# Shaping an antibody against a Sulfurimonas globin

The target is a globin from Sulfurimonas sp., possibly one domain of a larger protein: MSNFKITPTVFGQRPDFPKPNPEFMKAIGGEKGMQELFDKFYDMVSQSDIAHFFPQDEEEMNEVKKRNTLYFIEFFGGAKKYSSLAGKSMDVIDMHIGFSITEKARWAWLGVVEDLLQDLDIDDNLKQGFWDTFESFSKWTVNRDTIVKSYEDLVKL

The starting binder is an antibody Fv: VH: EVQLVESGPSLVKPSQTLSLTCSVTGDSITDAYWNWIRKFPGNKLEFMGYIDYSGKPHYKPSLKSRISITRDTSKNQYFLQLNSVTAEDTATYYCARGDQPYNSWRYVLTYWGQGTSVTVSS VL: DIQMTQTTSSLSASLGDGITISCRASQDNGSLVNWYQQKPDGTVKLLIYYDYYLQSGVPSRFSGSGSGTDYSLTISNLEQEDIATYFCQQQHFRRLTFGGGTKLEIK

Predicted starting complex, target first:
């Protein structure tokens, strides 16, 4: 039923991704619905193979949840509260340059996205659109490869 | 050019409060992340905490009960208070500015002060 | 949380040599490593951030590498000014952890 396909990240290229569809946010109950969705998402991430990428301290994790939820609400056309934070860019490359994000980590993250979408009682077209956006969006976060052992090898890819 | 200078007493008696000042020139302390780091005898470095651009402090959990970091934006200074010191707090104390390359959420300690030596002894 | 280990506490080399200083994290938490130089006079400088990037004003004979839990700082063509103690450091959110340092002496 789902057509949730993952394609490999191509280093040296920045793939376009579909514009986020504001109808997704409407369908799940607006900004409040998005807050609930991403709260659930980060709870699922905390129980996943990528949990170690996130804070172990509850207060720090709550700050990550709040910050990233503001990002995605704005990303989907909601209130512009993320971009109003002290000069923070919505540039996903800049947001992740200080983390070691591998293709394997991206696949694990997308696995959590798939599980999240399966629980939603909304139109399959909206689920597919969300997937397509984040499958492409997540390629911009990848800045390491598990088989790449040096910076020189990473730049050549 | 950003410069940081630590000042305060070089000797503090046990159970007293250690108070240090970091004076910053070349930029405003209302930007960036302003850290306190200490170096113990034997070259071990320990992160103590920082005060962020909005004036909110964040502390290493093991120090949280006895540390306070504050600032005075009009003097472009920030401060360390460490209560109930013991001989184990003998160290060289550094202030350091944290910057976020590419406006990411992580920072690096770009500029450091010269450090000030503090001995805790009766 | 994460421990940063520099197993070599002291290193001696000759002018013009190349050396590598190692640093190991106790686990891979997706974080990157920064390198700092502390001169004998106490002056501390950032050399390398996020594993690879050379800080402005740092000579190109310094370079960083690493992946997973294993990180290194390489200095080529050693000069007298390189006499210092070198620290690796990792940040995981609000938690900064330093290695124990490696003191470099030049014969």
């Amino acid at each position: 039923m789902s057509n949730f396909k993952i394609t490999p990240t191509v280093f040296g290229q920045r793939p376009d991704f579909p514009k986020p569809n504001p109808e997704f946010m409407k369908a799940i109950g607006g900004e409040k619905g998005m807050q609930e969705l991403f709260d659930k998402f980060y709870d699922m991430v905390s129980q996943s193979d990528i949990a170690h990428f996130f804070p172990q301290d509850e207060e720090e994790m709550n700050e990550v949840k709040k910050r990233n939820t503001l990002y995605f609400i704005e990303f989907f056309g909601g209130a512009k509260k993320y971009s109003s934070l002290a000069g923070k860019s919505m540039d996903v490359i800049d947001m992740h340059i200080g983390f070691s994000i591998t293709e394997k980590a991206r696949w694990a993250w997308l696995g959590v996205v798939e599980d999240l979408l399966q629980d939603l009682d909304i139109d399959d077209n909206l689920k597919q659109g969300f997937w397509d956006t984040f499958e492409s969006f997540s390629k911009w976060t990848v800045n390491r490869d598990t088989i790449v052992k040096s910076y020189e090898d990473l730049v050549k890819l | 050019e950003v410069q940081l200078v630590e000042s305060g007493p070089s000797l503090v008696k046990p159970s007293q409060t250690l108070s240090l000042t970091c004076s910053v020139t070349g930029d405003s302390i209302t930007d960036a992340y302003w850290n306190w780091i200490r170096k113990f005898p034997g070259n071990k470095l320990e992160f103590m905490g920082y005060i962020d651009y909005s004036g909110k402090p964040h502390y290493k959990p093991s120090l949280k009960s006895r540390i306070s970091i504050t600032r005075d934006t009009s003097k472009n200074q920030y401060f360390l208070q460490l209560n109930s010191v013991t001989a184990e707090d003998t160290a060289t104390y550094y202030c350091a500015r944290g910057d976020q390359p590419y406006n990411s959420w992580r920072y690096v300690l770009t500029y450091w002060g010269q450090g000030t030596s503090v001995t805790v002894s009766s | 949380d994460i421990q940063m280990t520099q197993t070599t506490s002291s290193l001696s080399a000759s002018l013009g040599d190349g050396i590598t200083i190692s640093c190991r994290a106790s686990q891979d938490n997706g974080s990157l490593v920064n390198w700092y130089q502390q001169k004998p006079d106490g002056t501390v400088k950032l050399l390398i951030y996020y594993d690879y990037y050379l800080q402005s004003g740092v000579p190109s004979r310094f370079s960083g590498s690493g992946s997973g839990t294993d990180y290194s700082l390489t200095i080529s063509n050693l000069e007298q000014e390189d006499i210092a103690t070198y620290f690796c450091q990792q940040q995981h959110f609000r938690r900064l952890t330093f290695g124990g340092g490696t003191k470099l002496e030049i014969k």

Initially, the third loop of VH reaches target Tyr82, Lys88 and Asp94, while VL meets target Phe53, Glu60 and Arg144. Both chains converge on the target stretch from Ile97 to Ser100. Antibody residues are marked VH or VL and numbered sequentially along each chain. All structures and binding effects here are computed, and none has been tested experimentally.

## The light chain around target Gly98

With phenylalanine in place of VL Leu32, how well does the antibody bind? Probably far less well. Leucine rests against target Gly98, Phe99 and Ser100, whereas the variant has no reliably modeled binding position. The ring may be too bulky here.

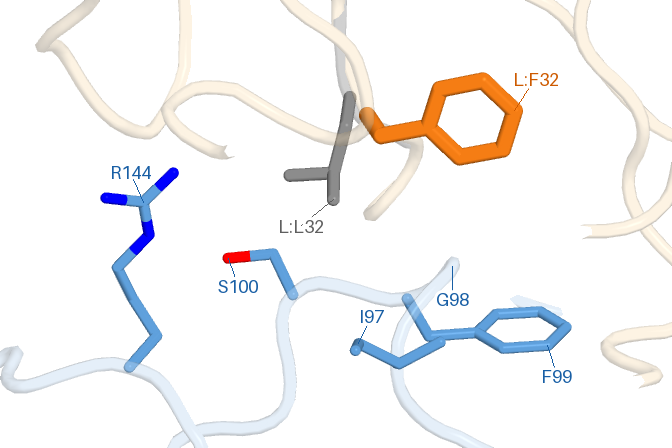
Phenylalanine (orange) in place of VL Leu32 (gray), near target Gly98, Phe99 and Ser100 (blue). Dashes in these pictures mark polar contacts in a single prediction; some don't hold up in repeat predictions, and the text doesn't count them.

Are proline in place of VL Leu32 and isoleucine in place of VL Tyr53 likely to strengthen binding? Yes, the predicted gain is large. Proline touches only target Gly98, and isoleucine keeps tyrosine's contact with target Ile97. Nearby, VL Asp51 gains a hydrogen bond to target Ser100, and VL Tyr52 gains one to the backbone of target Asn143. Smaller side chains may let these neighbors settle in, though neither swap can take sole credit. Both carry forward.

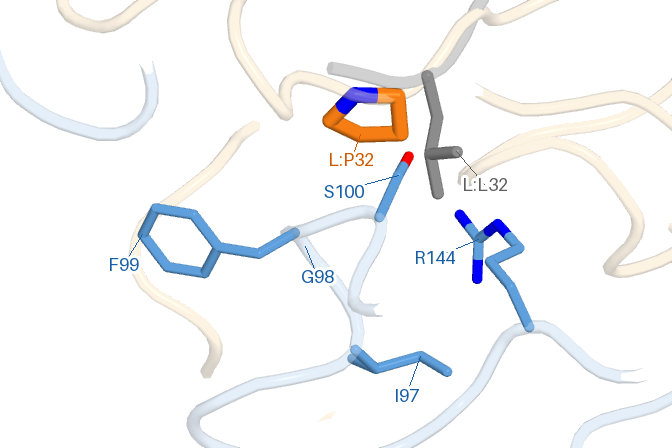
Proline in place of VL Leu32, near target Gly98, Phe99 and Ser100.

## The tip of the third heavy-chain loop

Does the antibody attach better with aspartate in place of VH Asn103? No, it is predicted to attach far less well. Asparagine hydrogen-bonds to the backbone of target Gly87 and touches target Lys88, while the variant cannot be placed with confidence. Aspartate adds a charge and cannot donate a hydrogen bond, and either could matter.

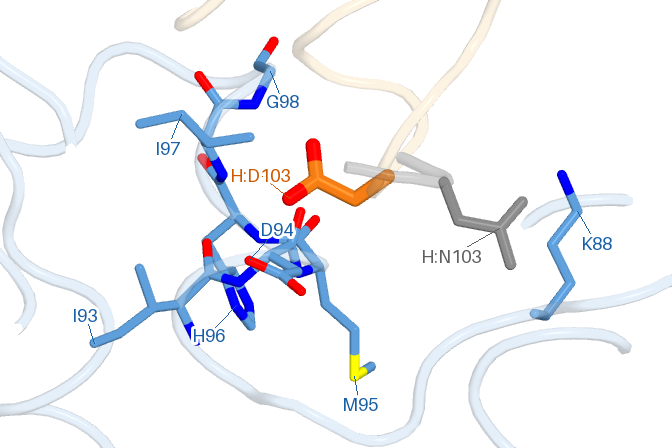
Aspartate in place of VH Asn103, overlaid on the earlier pose near target Lys88 and Asp94.

Is binding better or worse with phenylalanine in place of VH Tyr102 and glutamate in place of VH Ser104? Much worse, by prediction, with no dependable pose. Tyrosine lies against target Asp94, Ile97 and Tyr151, and serine just grazes that aspartate. Glutamate may be repelled by it, but the lost tyrosine hydroxyl could also contribute.

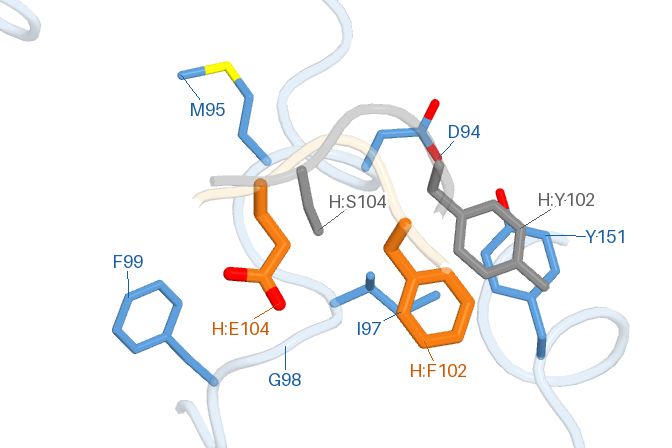
Phenylalanine and glutamate in place of VH Tyr102 and Ser104, near target Asp94, Ile97 and Tyr151.

## Between target Ile97 and Arg144

How does binding fare with serine in place of VL Asp51 and phenylalanine in place of VL Ile53? Probably far worse, and the variant's placement is uncertain. Serine cannot reproduce aspartate's salt bridge to target Arg144, a plausible cost. Phenylalanine also brings a larger side chain to the position touching target Ile97.

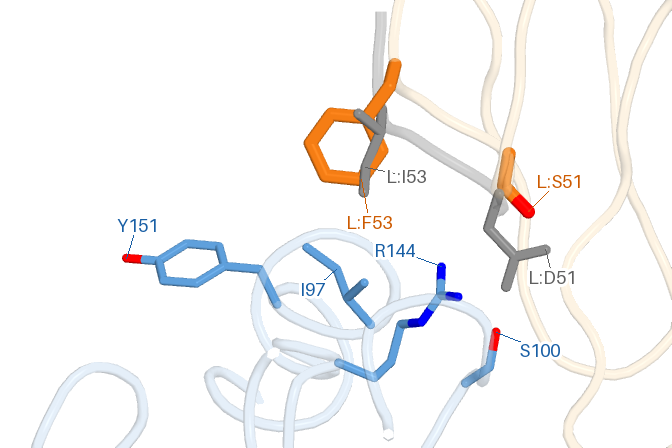
Serine and phenylalanine in place of VL Asp51 and Ile53, near target Ile97, Ser100 and Arg144.

Is leucine in place of both VH Ser104 and VH Arg106 likely to help? No, it probably weakens binding greatly, and no convincing complex emerges. Serine sits at the edge of target Lys88 and Asp94, while arginine lies along target Gly98 and Phe99. Branched, oily side chains may suit these charged groups and backbone atoms poorly.

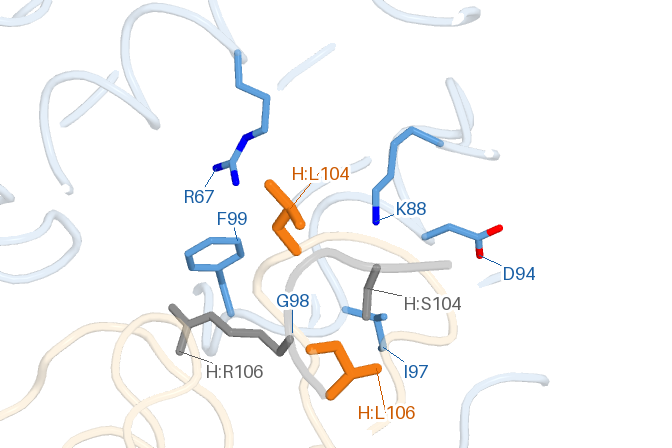
Leucines in place of VH Ser104 and Arg106, overlaid on the earlier pose near target Asp94, Gly98 and Phe99.

Do alanine in place of VL Gly30 and glycine in place of VL Tyr52 improve attachment? No, predicted binding falls sharply. Alanine preserves the backbone hydrogen bond with target Ser100 and adds contact with target Phe53. Glycine, however, gives up tyrosine's bond to target Asn143 and nearly all its packing on target Arg144 and Val148 through Ser150. Losing that broad surface is the likelier cause, although the swaps are not tested separately.

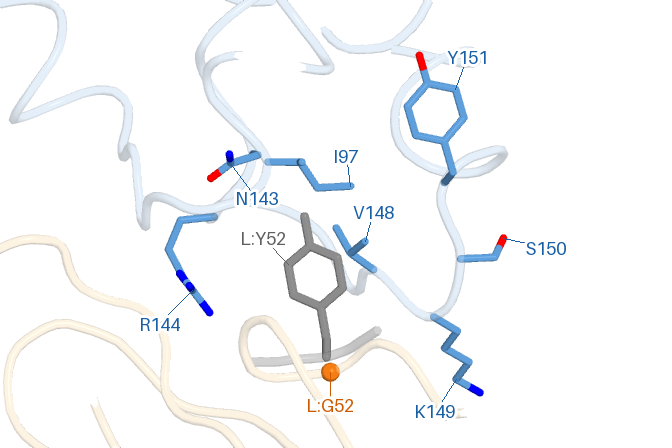
Glycine in place of VL Tyr52, near target Asn143, Arg144 and Val148 through Ser150.

Do threonine in place of VH Arg106 and serine in place of VL Gly30 leave binding better or worse? Far worse is the prediction, without a trustworthy pose. Threonine may be too short to cover target Gly98 and Phe99 as arginine does, and serine may crowd the spot where glycine bonds to the backbone of target Ser100.

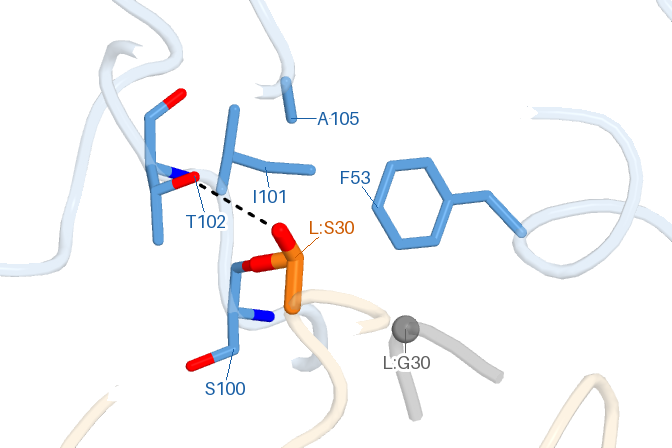
Serine in place of VL Gly30, near target Phe53 and Ser100.

How well does the antibody bind with isoleucine in place of VL Tyr50 and leucine in place of VL Asp51? Probably much less well. Tyrosine covers target Ile97 and Gly98, and aspartate engages target Ser100 and Arg144. The new contacts are unresolved, but leucine's side chain can supply neither a hydrogen bond nor a charge, which may explain part of the drop.

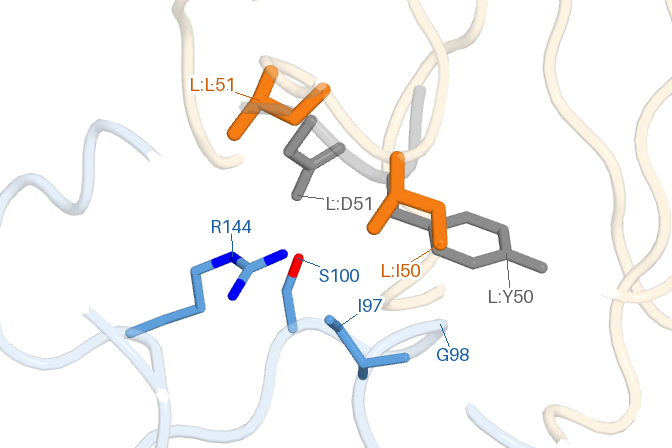
Isoleucine and leucine in place of VL Tyr50 and Asp51, near target Ile97, Ser100 and Arg144.

Is glutamate in place of VL Asp51 likely to strengthen binding? No, it probably weakens it. The salt bridge to target Arg144 survives, but the hydrogen bond to target Ser100 disappears. Charge alone seems insufficient: the shorter aspartate apparently fits both partners at once.

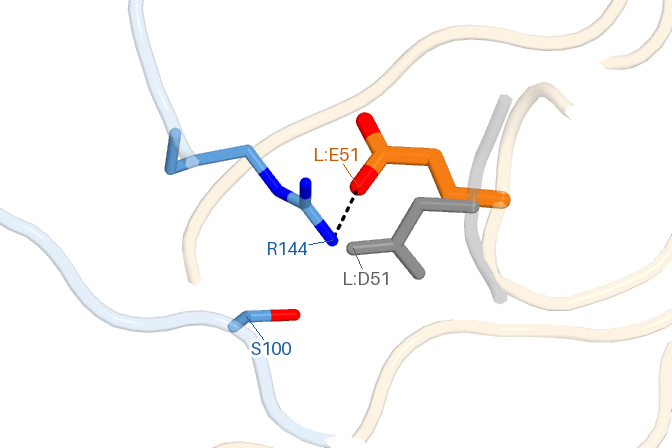
Glutamate in place of VL Asp51, near target Ser100 and Arg144.

## The third loops of both chains

Does the antibody attach better with serine in place of VL Arg94? Yes, it is expected to. Arginine forms salt bridges with target Glu59 and Glu63, whereas serine hydrogen-bonds to target Glu60 through both side chain and backbone. VH Lys56 now pairs with target Glu59, perhaps offsetting the lost bridges. The swap joins the best design so far.

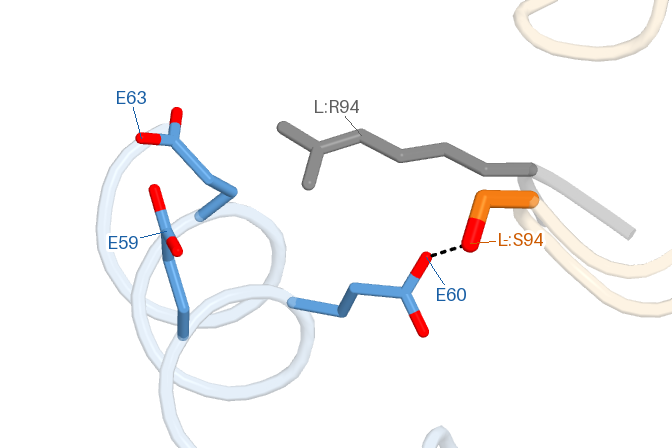
Serine in place of VL Arg94, near target Glu59, Glu60 and Glu63.

Is binding better or worse with glycine in place of VH Asn103 and tyrosine in place of VL Phe93? Better, by prediction. Glycine trades contact with target Gly87 for a backbone hydrogen bond to target Lys88. Tyrosine stays against target Phe54, Pro55 and Val64, loses target Phe99, and bonds to the backbone of target Phe53. Either new bond may help outweigh contacts lost by VH Trp105 and Arg106. Both swaps are kept.

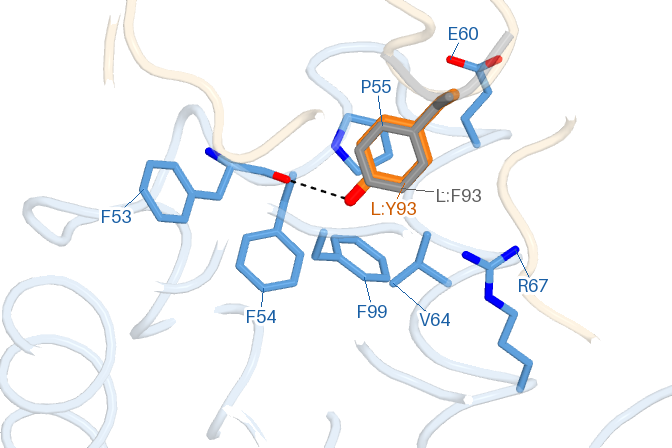
Tyrosine in place of VL Phe93, near target Phe53, Phe54, Pro55 and Val64.

How does binding fare with glutamine in place of VH Arg106 and threonine in place of VL Asn29? Probably worse than in the best design so far. Glutamine still touches target Gly98 and Phe99, but threonine only brushes target His52, where asparagine rested. The heavy loop also loses hydrogen bonds to target Lys88 and Tyr82 while gaining one to target Gly98, suggesting an unfavorable shift.

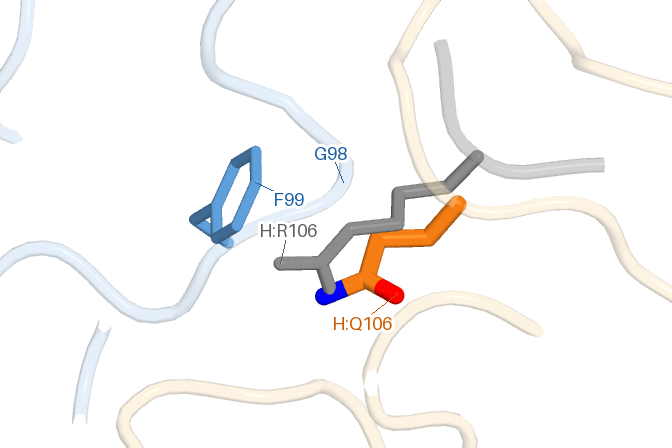
Glutamine in place of VH Arg106, near target Gly98 and Phe99.

## The first heavy loop and second light loop

Is serine in place of VH Asp31 likely to strengthen binding? No, it is probably neutral. Neither residue makes lasting contact with the target, and aspartate stays.

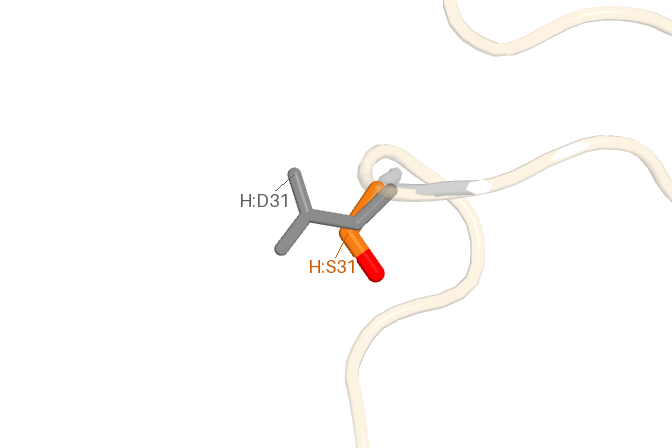
Serine in place of VH Asp31, with no target residue close enough to show.

Does phenylalanine in place of VL Tyr52 improve attachment? No, predicted binding is about the same. The ring still lies against target Arg144, Lys149 and Ser150, though hydrogen bonds to target Asn143 and Arg144 vanish. This suggests the ring matters more than its hydroxyl. Tyrosine is retained.

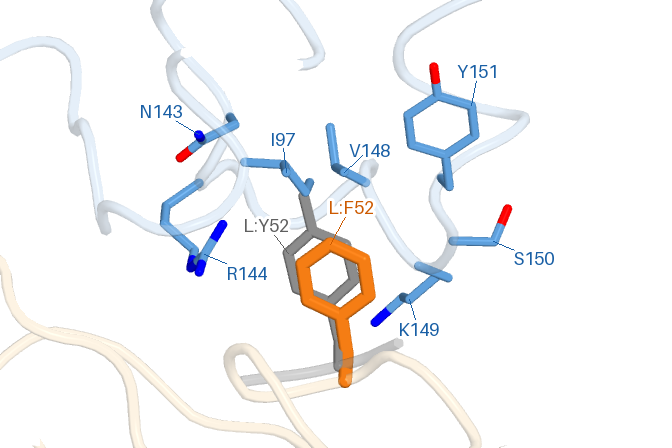
Phenylalanine in place of VL Tyr52, near target Asn143, Arg144, Lys149 and Ser150.

## The whole interface

The best design overall, predicted to bind far better than the start, carries VH Gly103 and VL Pro32, Ile53, Tyr93 and Ser94: VH: EVQLVESGPSLVKPSQTLSLTCSVTGDSITDAYWNWIRKFPGNKLEFMGYIDYSGKPHYKPSLKSRISITRDTSKNQYFLQLNSVTAEDTATYYCARGDQPYGSWRYVLTYWGQGTSVTVSS VL: DIQMTQTTSSLSASLGDGITISCRASQDNGSPVNWYQQKPDGTVKLLIYYDYILQSGVPSRFSGSGSGTDYSLTISNLEQEDIATYFCQQQHYSRLTFGGGTKLEIK

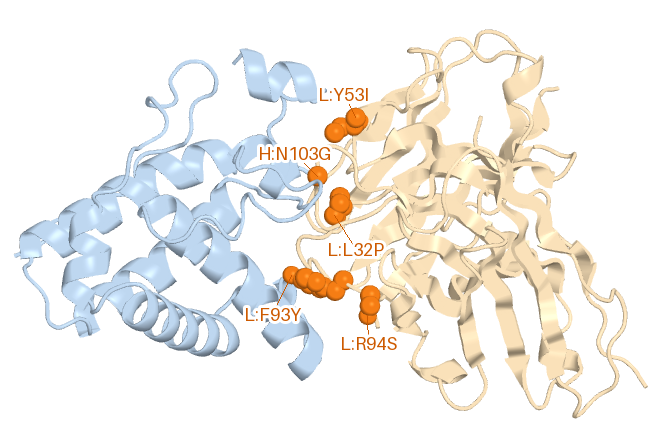
The final complex, with the target pale blue, the antibody pale orange and changed side chains as orange spheres.

The predictions favor a binder that covers target Ile97 through Ser100, here with aromatic VH Tyr102 and VL Tyr50, long VH Arg106 and the backbone of VL Gly30. Beside target Arg144, they favor a short acid at VL 51 and an aromatic ring at VL 52. Facing target Glu60, a small hydrogen-bonding serine at VL 94 does better than arginine.

Two preferences are supported only as pairs: compact proline and isoleucine at VL 32 and 53, and glycine at VH 103 with tyrosine at VL 93. The predictions argue against a bulky ring at VL 32, an acid at VH 103 and a longer acid at VL 51. Replacing VH Ser104, VH Arg106 or VL Gly30 also looks risky, though each was only changed alongside another residue.